Substitutions in a nanobody designed against RraB

The target was the ribonuclease E inhibitor RraB from Micrococcales, possibly a single domain of it: MSNTERFNQEYAGWAPLREQRIELGDNLAAARPVEHFAYFGRKAHAKEAEAALRAAGFEVETARQGFKVALQATRPQSLSDEEVAAFLAEVIGVVEHARGSYDGWGAMTA

The starting nanobody, numbered sequentially along its chain, was: QVQLQESGGGLVQAGGSLRLSCAASGTIFIMTSMGWYRQAPGKQREWVAGITSRGTTNYADFVKGRFTISRDNAKNTVFLQMNSLKPEDTAVYYCNRDGYGGSSDYTPWGKGTQVTVSS

Predicted structure:
Amino acid sequence: MSNTERFNQEYAGWAPLREQRIELGDNLAAARPVEHFAYFGRKAHAKEAEAALRAAGFEVETARQGFKVALQATRPQSLSDEEVAAFLAEVIGVVEHARGSYDGWGAMTA
Amino acid sequence: QVQLQESGGGLVQAGGSLRLSCAASGTIFIMTSMGWYRQAPGKQREWVAGITSRGTTNYADFVKGRFTISRDNAKNTVFLQMNSLKPEDTAVYYCNRDGYGGSSDYTPWGKGTQVTVSS
Repeated sequence: MSNTERFNQEYAGWAPLREQRIELGDNLAAARPVEHFAYFGRKAHAKEAEAALRAAGFEVETARQGFKVALQATRPQSLSDEEVAAFLAEVIGVVEHARGSYDGWGAMTA
Repeated sequence: QVQLQESGGGLVQAGGSLRLSCAASGTIFIMTSMGWYRQAPGKQREWVAGITSRGTTNYADFVKGRFTISRDNAKNTVFLQMNSLKPEDTAVYYCNRDGYGGSSDYTPWGKGTQVTVSS
């Protein structure tokens, strides 16, 4: 799946999730930690993505999960439509350039 | 693969306390924001509390001051300490990923744990 296809898939899911967050009282303009998840088939690929993400201001953790390396990258962000589109494009781009698979994102209600 | 098991519910008198537990499998869950939700009969499921992988917490307005969410990453467990319980807290309580925005649902809802608060 290309970077554009993965971005479109992830961003298409945002509108209904945005509505759920508003119903739950989330202040979308407030910055909160936004966590991104990815998997890599090789440690070297995960290290490449980790370095690029840290350079972009993310805190990064990795851990082994089965035969894959799981990666979590976290940075404070708001959840406006523009910010969600921006961080999806940024993180998906880094992950897939490093031959990884983007596995979505999460954030606490703020 | 991710599996969730809620426990710790029960029957308690108003003013009492309960501690709910959510056991999660898989390394990814210690890296994920987790939340507690509840569903009372005839009502929609509603968010109660959330905690990030690094321990930052937030609470719905109706439960602030009475409930505390916490996590133990060594045990892959998330907790909800519920104090000063009221009859309106009666519900089935569920844990899940908090605010997951991914394109697929890797974490189906569990059966939950029943909390019943009598007057």

All structures and effects on binding described here were computed predictions, and none was measured.

Candidate 1. With p.Thr52Asn in CDR2, predicted binding was about the same as for the starting design, which remained the incumbent. The substitution traded a hydroxyl for an amide, but neither nanobody settled into a reliable pose, so no contacts could be assigned.

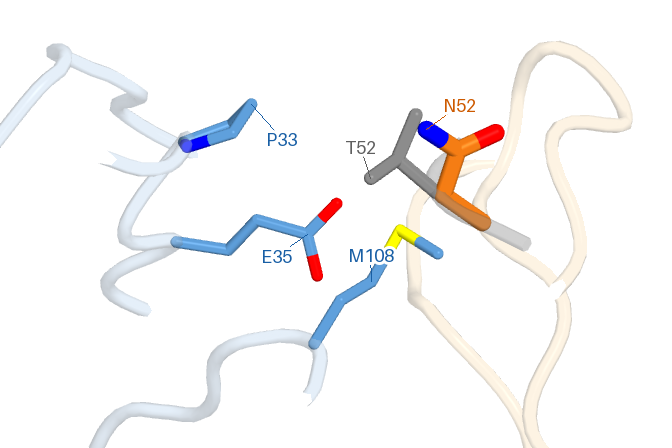
The site of p.Thr52Asn with target Pro33, Glu35 and Met108; close-ups show the old side chain in gray, the new one in orange and target residues in blue. The close-ups each come from a single predicted structure, whose polar contacts are dashed; a bond that most other predictions lack is treated as absent in the text.

Candidate 2. For p.Thr32Tyr in CDR1 with p.Gly99Ala in CDR3, the predicted binding was essentially unchanged. Adding an aromatic ring to one loop and a methyl group to the other left the pose unresolved, and neither was kept.

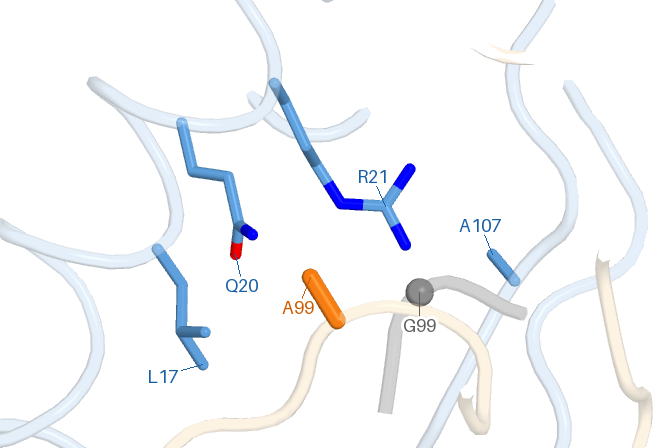
The site of p.Gly99Ala with target Leu17, Gln20, Arg21 and Ala107.

Candidate 3. The modelled effect of p.Met31Leu in CDR1 was to leave target engagement comparable to the incumbent's. A branched hydrophobic side chain replaced a flexible one, again without a dependable pose, and methionine stayed.

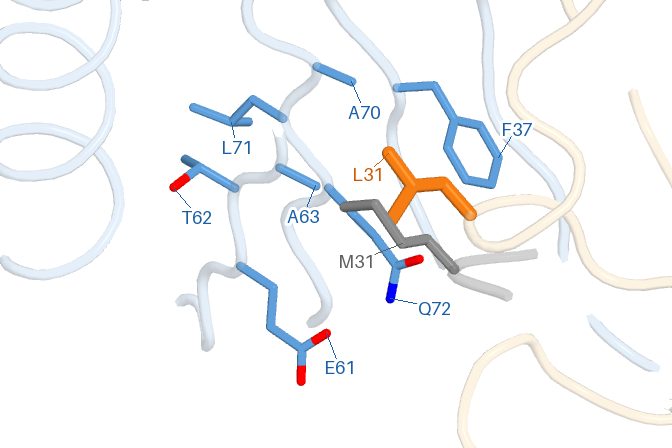
The site of p.Met31Leu with target Phe37, Glu61, Ala63 and Gln72.

Candidate 4. Introducing p.Arg97Tyr left predicted affinity about where it was. It exchanged a positive charge for an aromatic ring at the base of CDR3, but the nanobody's placement remained uncertain and the change was dropped.

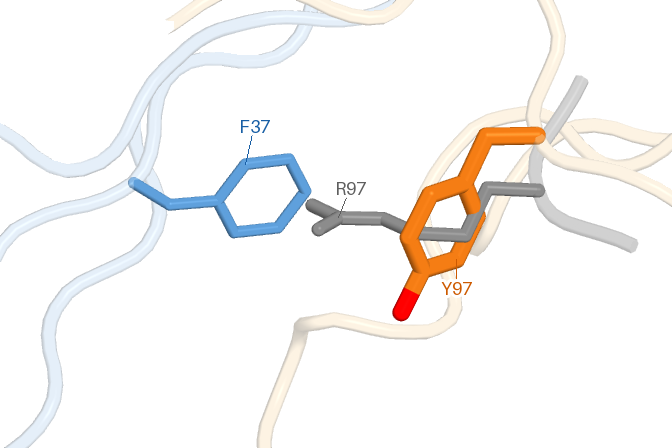
The site of p.Arg97Tyr with target Phe37.

Candidate 5. With p.Arg54Val in CDR2, predicted binding was weaker than for the incumbent. Valine can form neither the salt bridges nor the side-chain hydrogen bonds of arginine, though without a reliable pose no particular lost contact could be blamed.

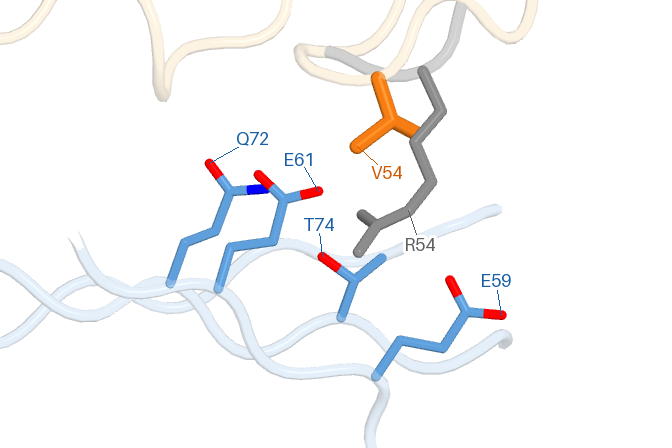
The site of p.Arg54Val with target Glu59, Glu61, Gln72 and Thr74.

Candidate 6. For p.Asp98Ile with p.Tyr100Asn, the prediction was weakened binding. CDR3 lost an acid and an aromatic ring together, and their effects could be neither separated nor traced to contacts.

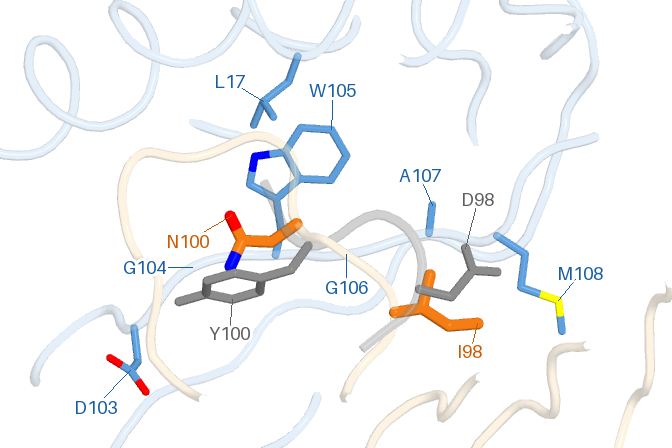
The sites of p.Asp98Ile and p.Tyr100Asn with target Leu17 and Asp103 through Met108.

Candidate 7. The computed effect of p.Ser33Tyr in CDR1 was reduced target engagement. Tyrosine needs much more room than serine, but the pose was too uncertain to show whether crowding was responsible.

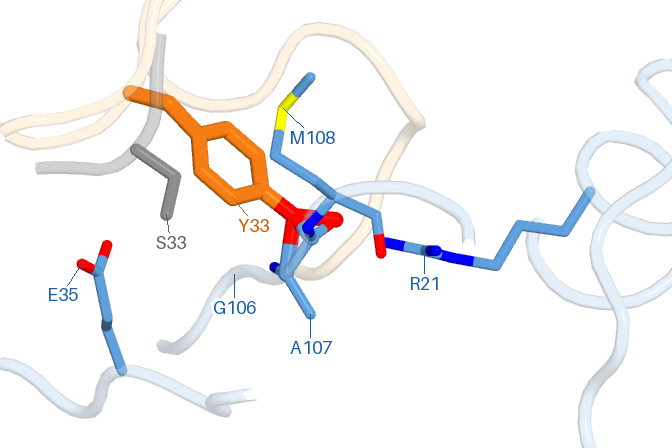
The site of p.Ser33Tyr with target Arg21, Glu35 and Gly106 through Met108.

Candidate 8. Introducing p.Thr27Gln in CDR1 made no real difference to predicted affinity. The longer polar side chain brought no trustworthy pose, and the starting design was still the incumbent.

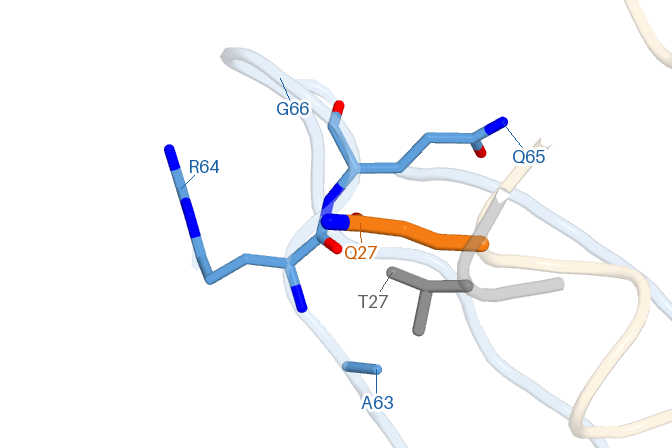
The site of p.Thr27Gln with target Ala63 through Gly66.

Candidate 9. With p.Gly99His in CDR3, predicted binding was far stronger, and this candidate became the incumbent. A well-defined pose emerged, in which binder His99 lay against target Phe37 and hydrogen-bonded to the backbone of target Asp103. Histidine combines a flat ring with hydrogen-bonding nitrogens, so it probably anchored the loop by engaging both strand residues at once. Neither glycine nor the alanine of candidate 2 offered that chemistry.

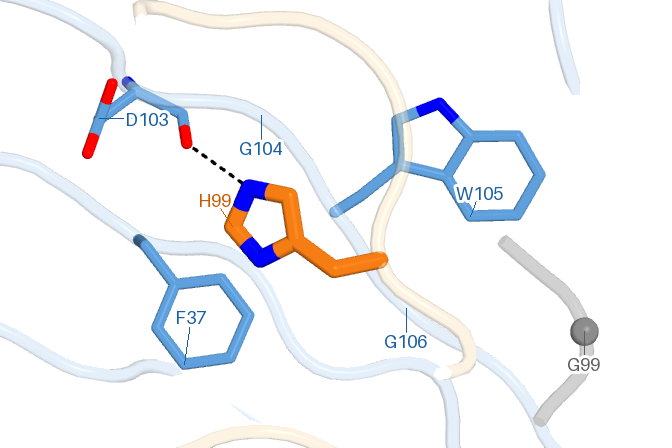
The site of p.Gly99His with target Phe37 and Asp103 through Gly106, the old binder laid onto the new pose.

Candidate 10. For p.Tyr100Trp in CDR3, the prediction was improved binding, and the substitution was carried forward. Tyrosine had rested on target Leu17, Trp105 and Gly106 and hydrogen-bonded to target Arg21. Tryptophan gave up that bond but extended the packing to Arg21 and Ala107, while preserving the backbone-to-backbone hydrogen bond with Trp105. Covering more of this patch between helix and strand apparently outweighed the loss of the hydroxyl.

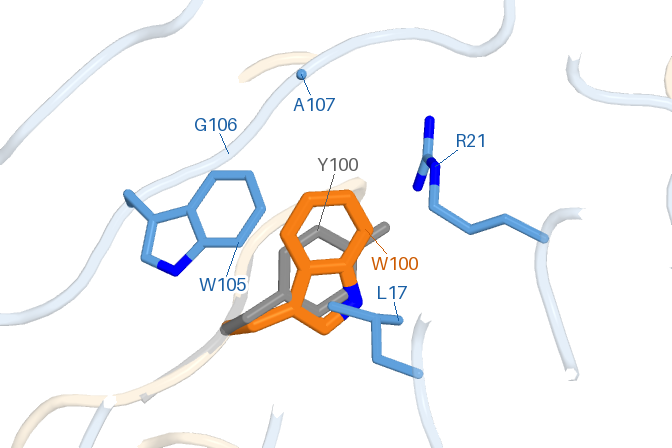
The site of p.Tyr100Trp with target Leu17, Arg21 and Trp105 through Ala107.

Candidate 11. The modelled effect of p.Met31Phe in CDR1 was engagement comparable to the incumbent's, so it was not adopted. Methionine had only grazed target Phe37, whereas phenylalanine packed against target Phe37, Glu61, Ala63 and Gln72, with a backbone hydrogen bond to Gln72. Binder Arg54 also gained a hydrogen bond to target Thr74. The contacts did not explain why this richer interface brought no advantage.

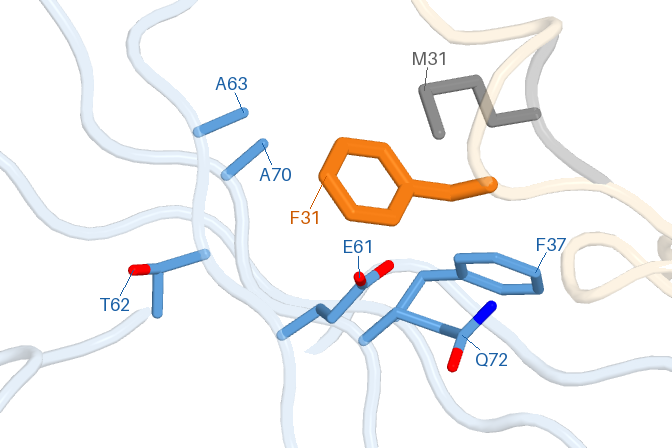
The site of p.Met31Phe with target Phe37, Glu61, Ala63 and Gln72.

Candidate 12. Introducing p.Gly101His with p.Gly102Asn in CDR3 decreased predicted affinity. Binder Gly101 had brushed target Glu10, Asp103 and Gly104, and the backbone of Gly102 had bonded to Glu10. Now His101 packed against target Leu17 and Trp105 and hydrogen-bonded to Arg21 and the Trp105 backbone, while Asn102 bonded to target Asp103. The pose shifted: binder Met31 gained packing, but binder Tyr37, Trp47 and Thr52 lost theirs against target Leu24, Thr109 and Pro33, respectively. The local gains seem to have cost the wider fit, though neither substitution could be singled out.

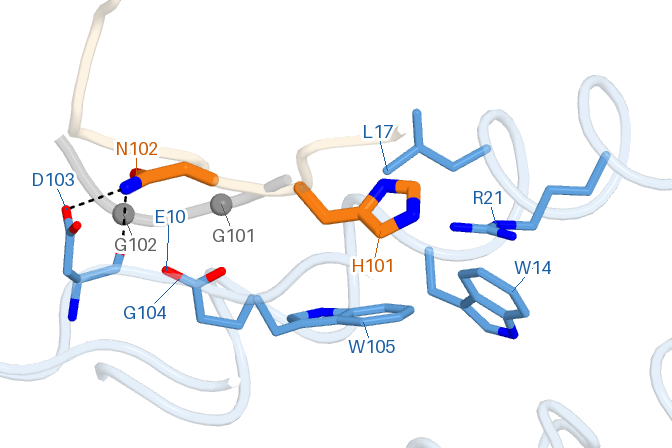
The sites of p.Gly101His and p.Gly102Asn with target Glu10, Leu17, Arg21, Asp103 and Trp105.

Candidate 13. With p.Gly102Lys, predicted binding was far weaker than for the incumbent. Lysine formed a salt bridge with target Asp103, but sat near the positive charge of target Arg6, and the backbone bond to Glu10 disappeared. Binder His99 lost its hold on target Phe37 and Asp103, and binder Asp98 lost its backbone pairing with target Ala107. Together with candidate 12, this suggested that the loop needed glycine's small size or flexibility here to seat its neighbors.

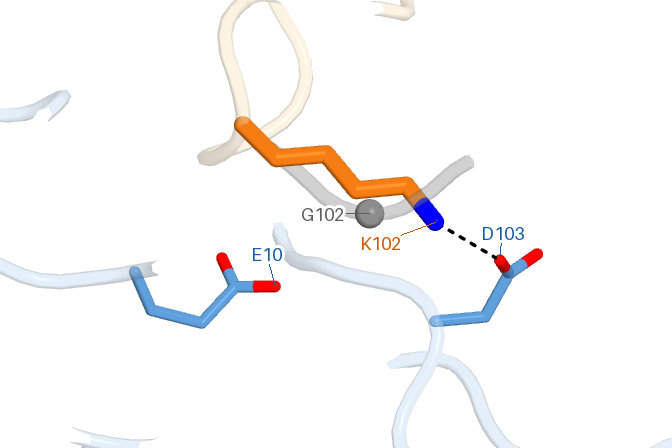
The site of p.Gly102Lys with target Glu10 and Asp103, the old binder laid onto the new pose.

Candidate 14. For p.Ser53His in CDR2 with p.Ser103Arg in CDR3, the prediction was greatly weakened binding. Binder Ser53 had hydrogen-bonded to target Glu35 and Gln72, and histidine retained only Gln72. Binder Ser103 had bonded to target Asp103 through backbone and side chain, and arginine replaced this with packing and a salt bridge. Binder Met31 gained contact with target Gln72, while binder Trp100 lost target Ala107. Small hydroxyl groups may have suited these acids better than bulky side chains, but each substitution's share was unknown.

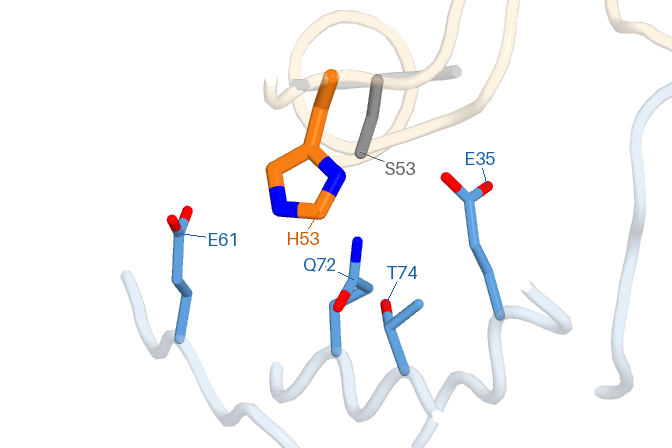
The site of p.Ser53His with target Glu35, Glu61, Gln72 and Thr74.

Candidate 15. The computed effect of p.Phe29Tyr with p.Thr32Ile in CDR1 was sharply reduced engagement. In the incumbent, binder Phe29 had lightly touched target Ala70, and Thr32 had packed against target Phe37. The candidate had no reliable pose, so the cause could not be located.

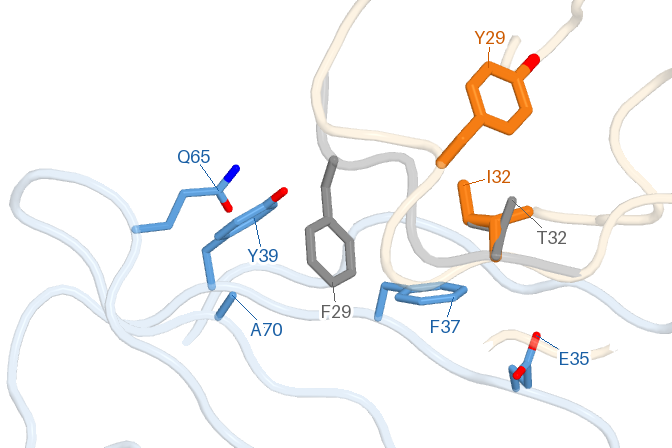
The sites of p.Phe29Tyr and p.Thr32Ile with target Glu35, Phe37 and Ala70, the variant laid onto the earlier design's pose.

Candidate 16. Introducing p.Asp98Gln with p.Trp100Arg in CDR3 greatly decreased predicted affinity, and again the pose became uncertain. Binder Asp98 had contacted target Ala107 and Met108, and Trp100 had covered the patch around target Leu17, Arg21 and Trp105. Removing an acid and adding a positive charge near Arg21 was plausibly unfavorable, as was losing the ring, but these effects were not separable.

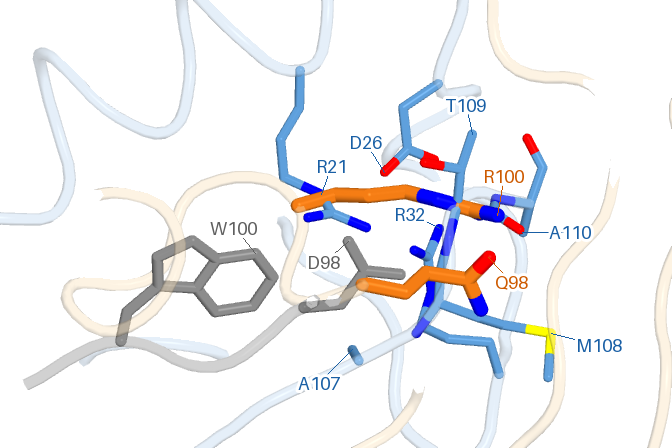
The sites of p.Asp98Gln and p.Trp100Arg with target Arg21, Asp26, Arg32 and Ala107 through Ala110, the variant laid onto the earlier design's pose.

Candidate 17. With p.Met31Phe in CDR1 and p.Asp98Glu in CDR3, predicted binding was stronger, and both entered the incumbent. In place of methionine's slight touch, Phe31 spread across target Phe37, Glu61 through Ala63 and Ala70 through Gln72, its backbone bonding to Gln72. The longer acid at position 98 reached target Arg21 for a salt bridge and still packed against Ala107, although aspartate's backbone pairing with Ala107 and contact with Met108 were gone. Since p.Met31Phe alone had made little difference, the gain probably depended on Glu98, either by itself or together with Phe31.

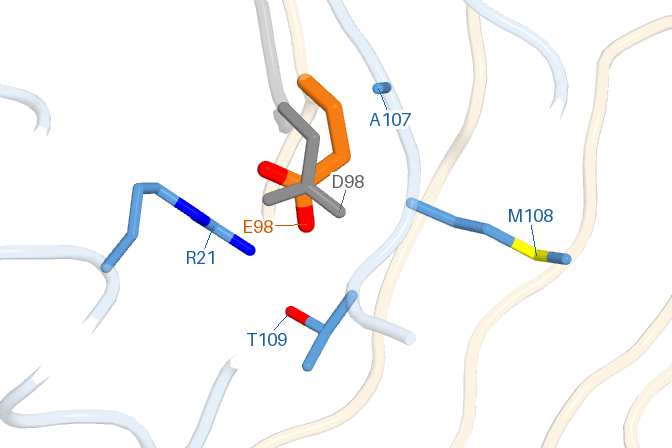
The site of p.Asp98Glu with target Arg21 and Ala107 through Thr109.

Candidate 18. For p.Gly101Pro in CDR3, the prediction was much weaker binding. Proline skimmed target Glu10, Asp103 and Gly104 just as glycine had, but binder Ser103 lost its hydrogen bonds to target Asp103. Proline restricts the backbone, so it may have denied the loop a shape that glycine allowed, with the cost appearing farther along the chain.

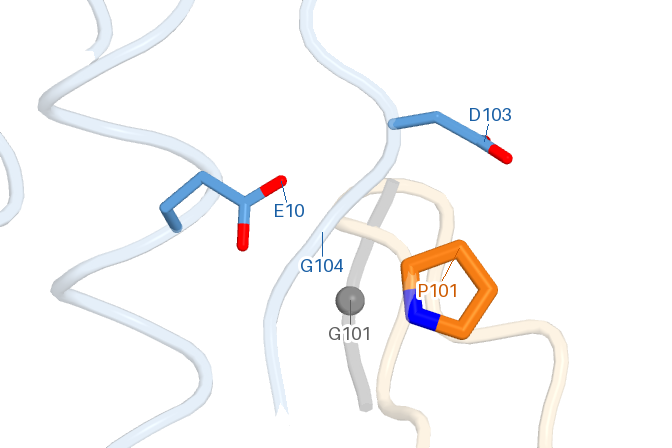
The site of p.Gly101Pro with target Glu10, Asp103 and Gly104.

Candidate 19. The modelled effect of p.Thr32Ile in CDR1 with p.Ser103His in CDR3 was greatly reduced engagement. Isoleucine lost threonine's packing against target Phe37 and only grazed target Glu35. Histidine abandoned serine's bonds to target Asp103, instead lying against target Arg6 and bonding to Glu10, while binder Arg54 gained packing against target Thr74. Either loss could have mattered, since neither substitution was tested alone.

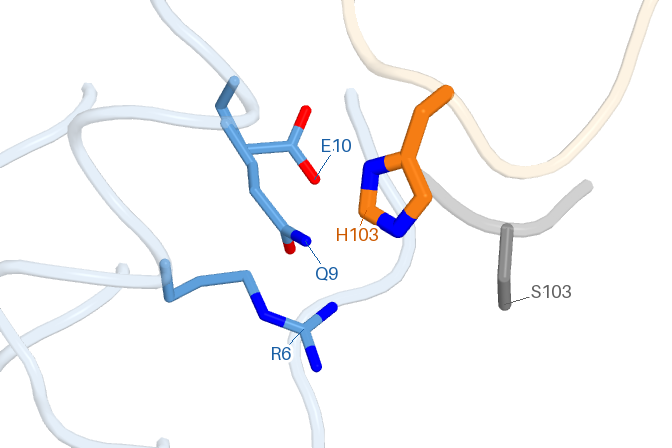
The site of p.Ser103His with target Arg6, Gln9 and Glu10, the old binder laid onto the new pose.

The best design overall was candidate 17, carrying p.Met31Phe, p.Asp98Glu, p.Gly99His and p.Tyr100Trp. It had a confidently modelled interface and far stronger predicted binding than the start.

Its sequence was: QVQLQESGGGLVQAGGSLRLSCAASGTIFIFTSMGWYRQAPGKQREWVAGITSRGTTNYADFVKGRFTISRDNAKNTVFLQMNSLKPEDTAVYYCNREHWGGSSDYTPWGKGTQVTVSS

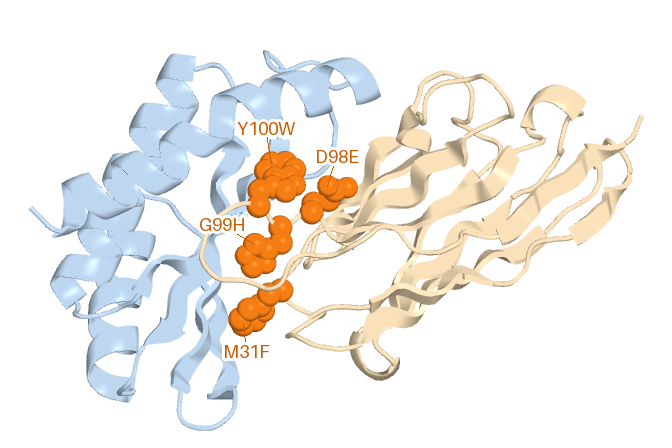
The final complex, with the target in pale blue, the binder in pale orange and side chains that differ from the start as orange spheres.

Against this target, the predictions favored a CDR3 laid along the strand from Asp103 to Ala107. The clearest preferences were histidine at binder position 99, joining target Phe37 to the Asp103 backbone, and a large aromatic at 100, covering target Leu17, Arg21 and Trp105. A long acid at 98, reaching target Arg21, helped when paired with phenylalanine at 31 on the target's sheet. Glycines at binder 101 and 102 and serine at 103 appeared to preserve the loop's hydrogen bonds to target Glu10 and Asp103.

Around that core, the favored design kept binder Thr32 against target Phe37, small hydroxyls at binder 33 and 53 for target Glu35, and binder Arg54 in a salt bridge with target Glu59. Binder Tyr37 and Arg45 rested on target Leu24, and binder Trp47, Thr52 and Asn58 on the loop at target Met108 and Thr109. The predictions disfavored tyrosine at binder 33, valine at 54 and bulky or rigid residues at 101 through 103, even where these made a new salt bridge. Paired changes that removed the acid at 98 and the ring at 100, or replaced Ser53, also fared poorly, as did those placing isoleucine at 32.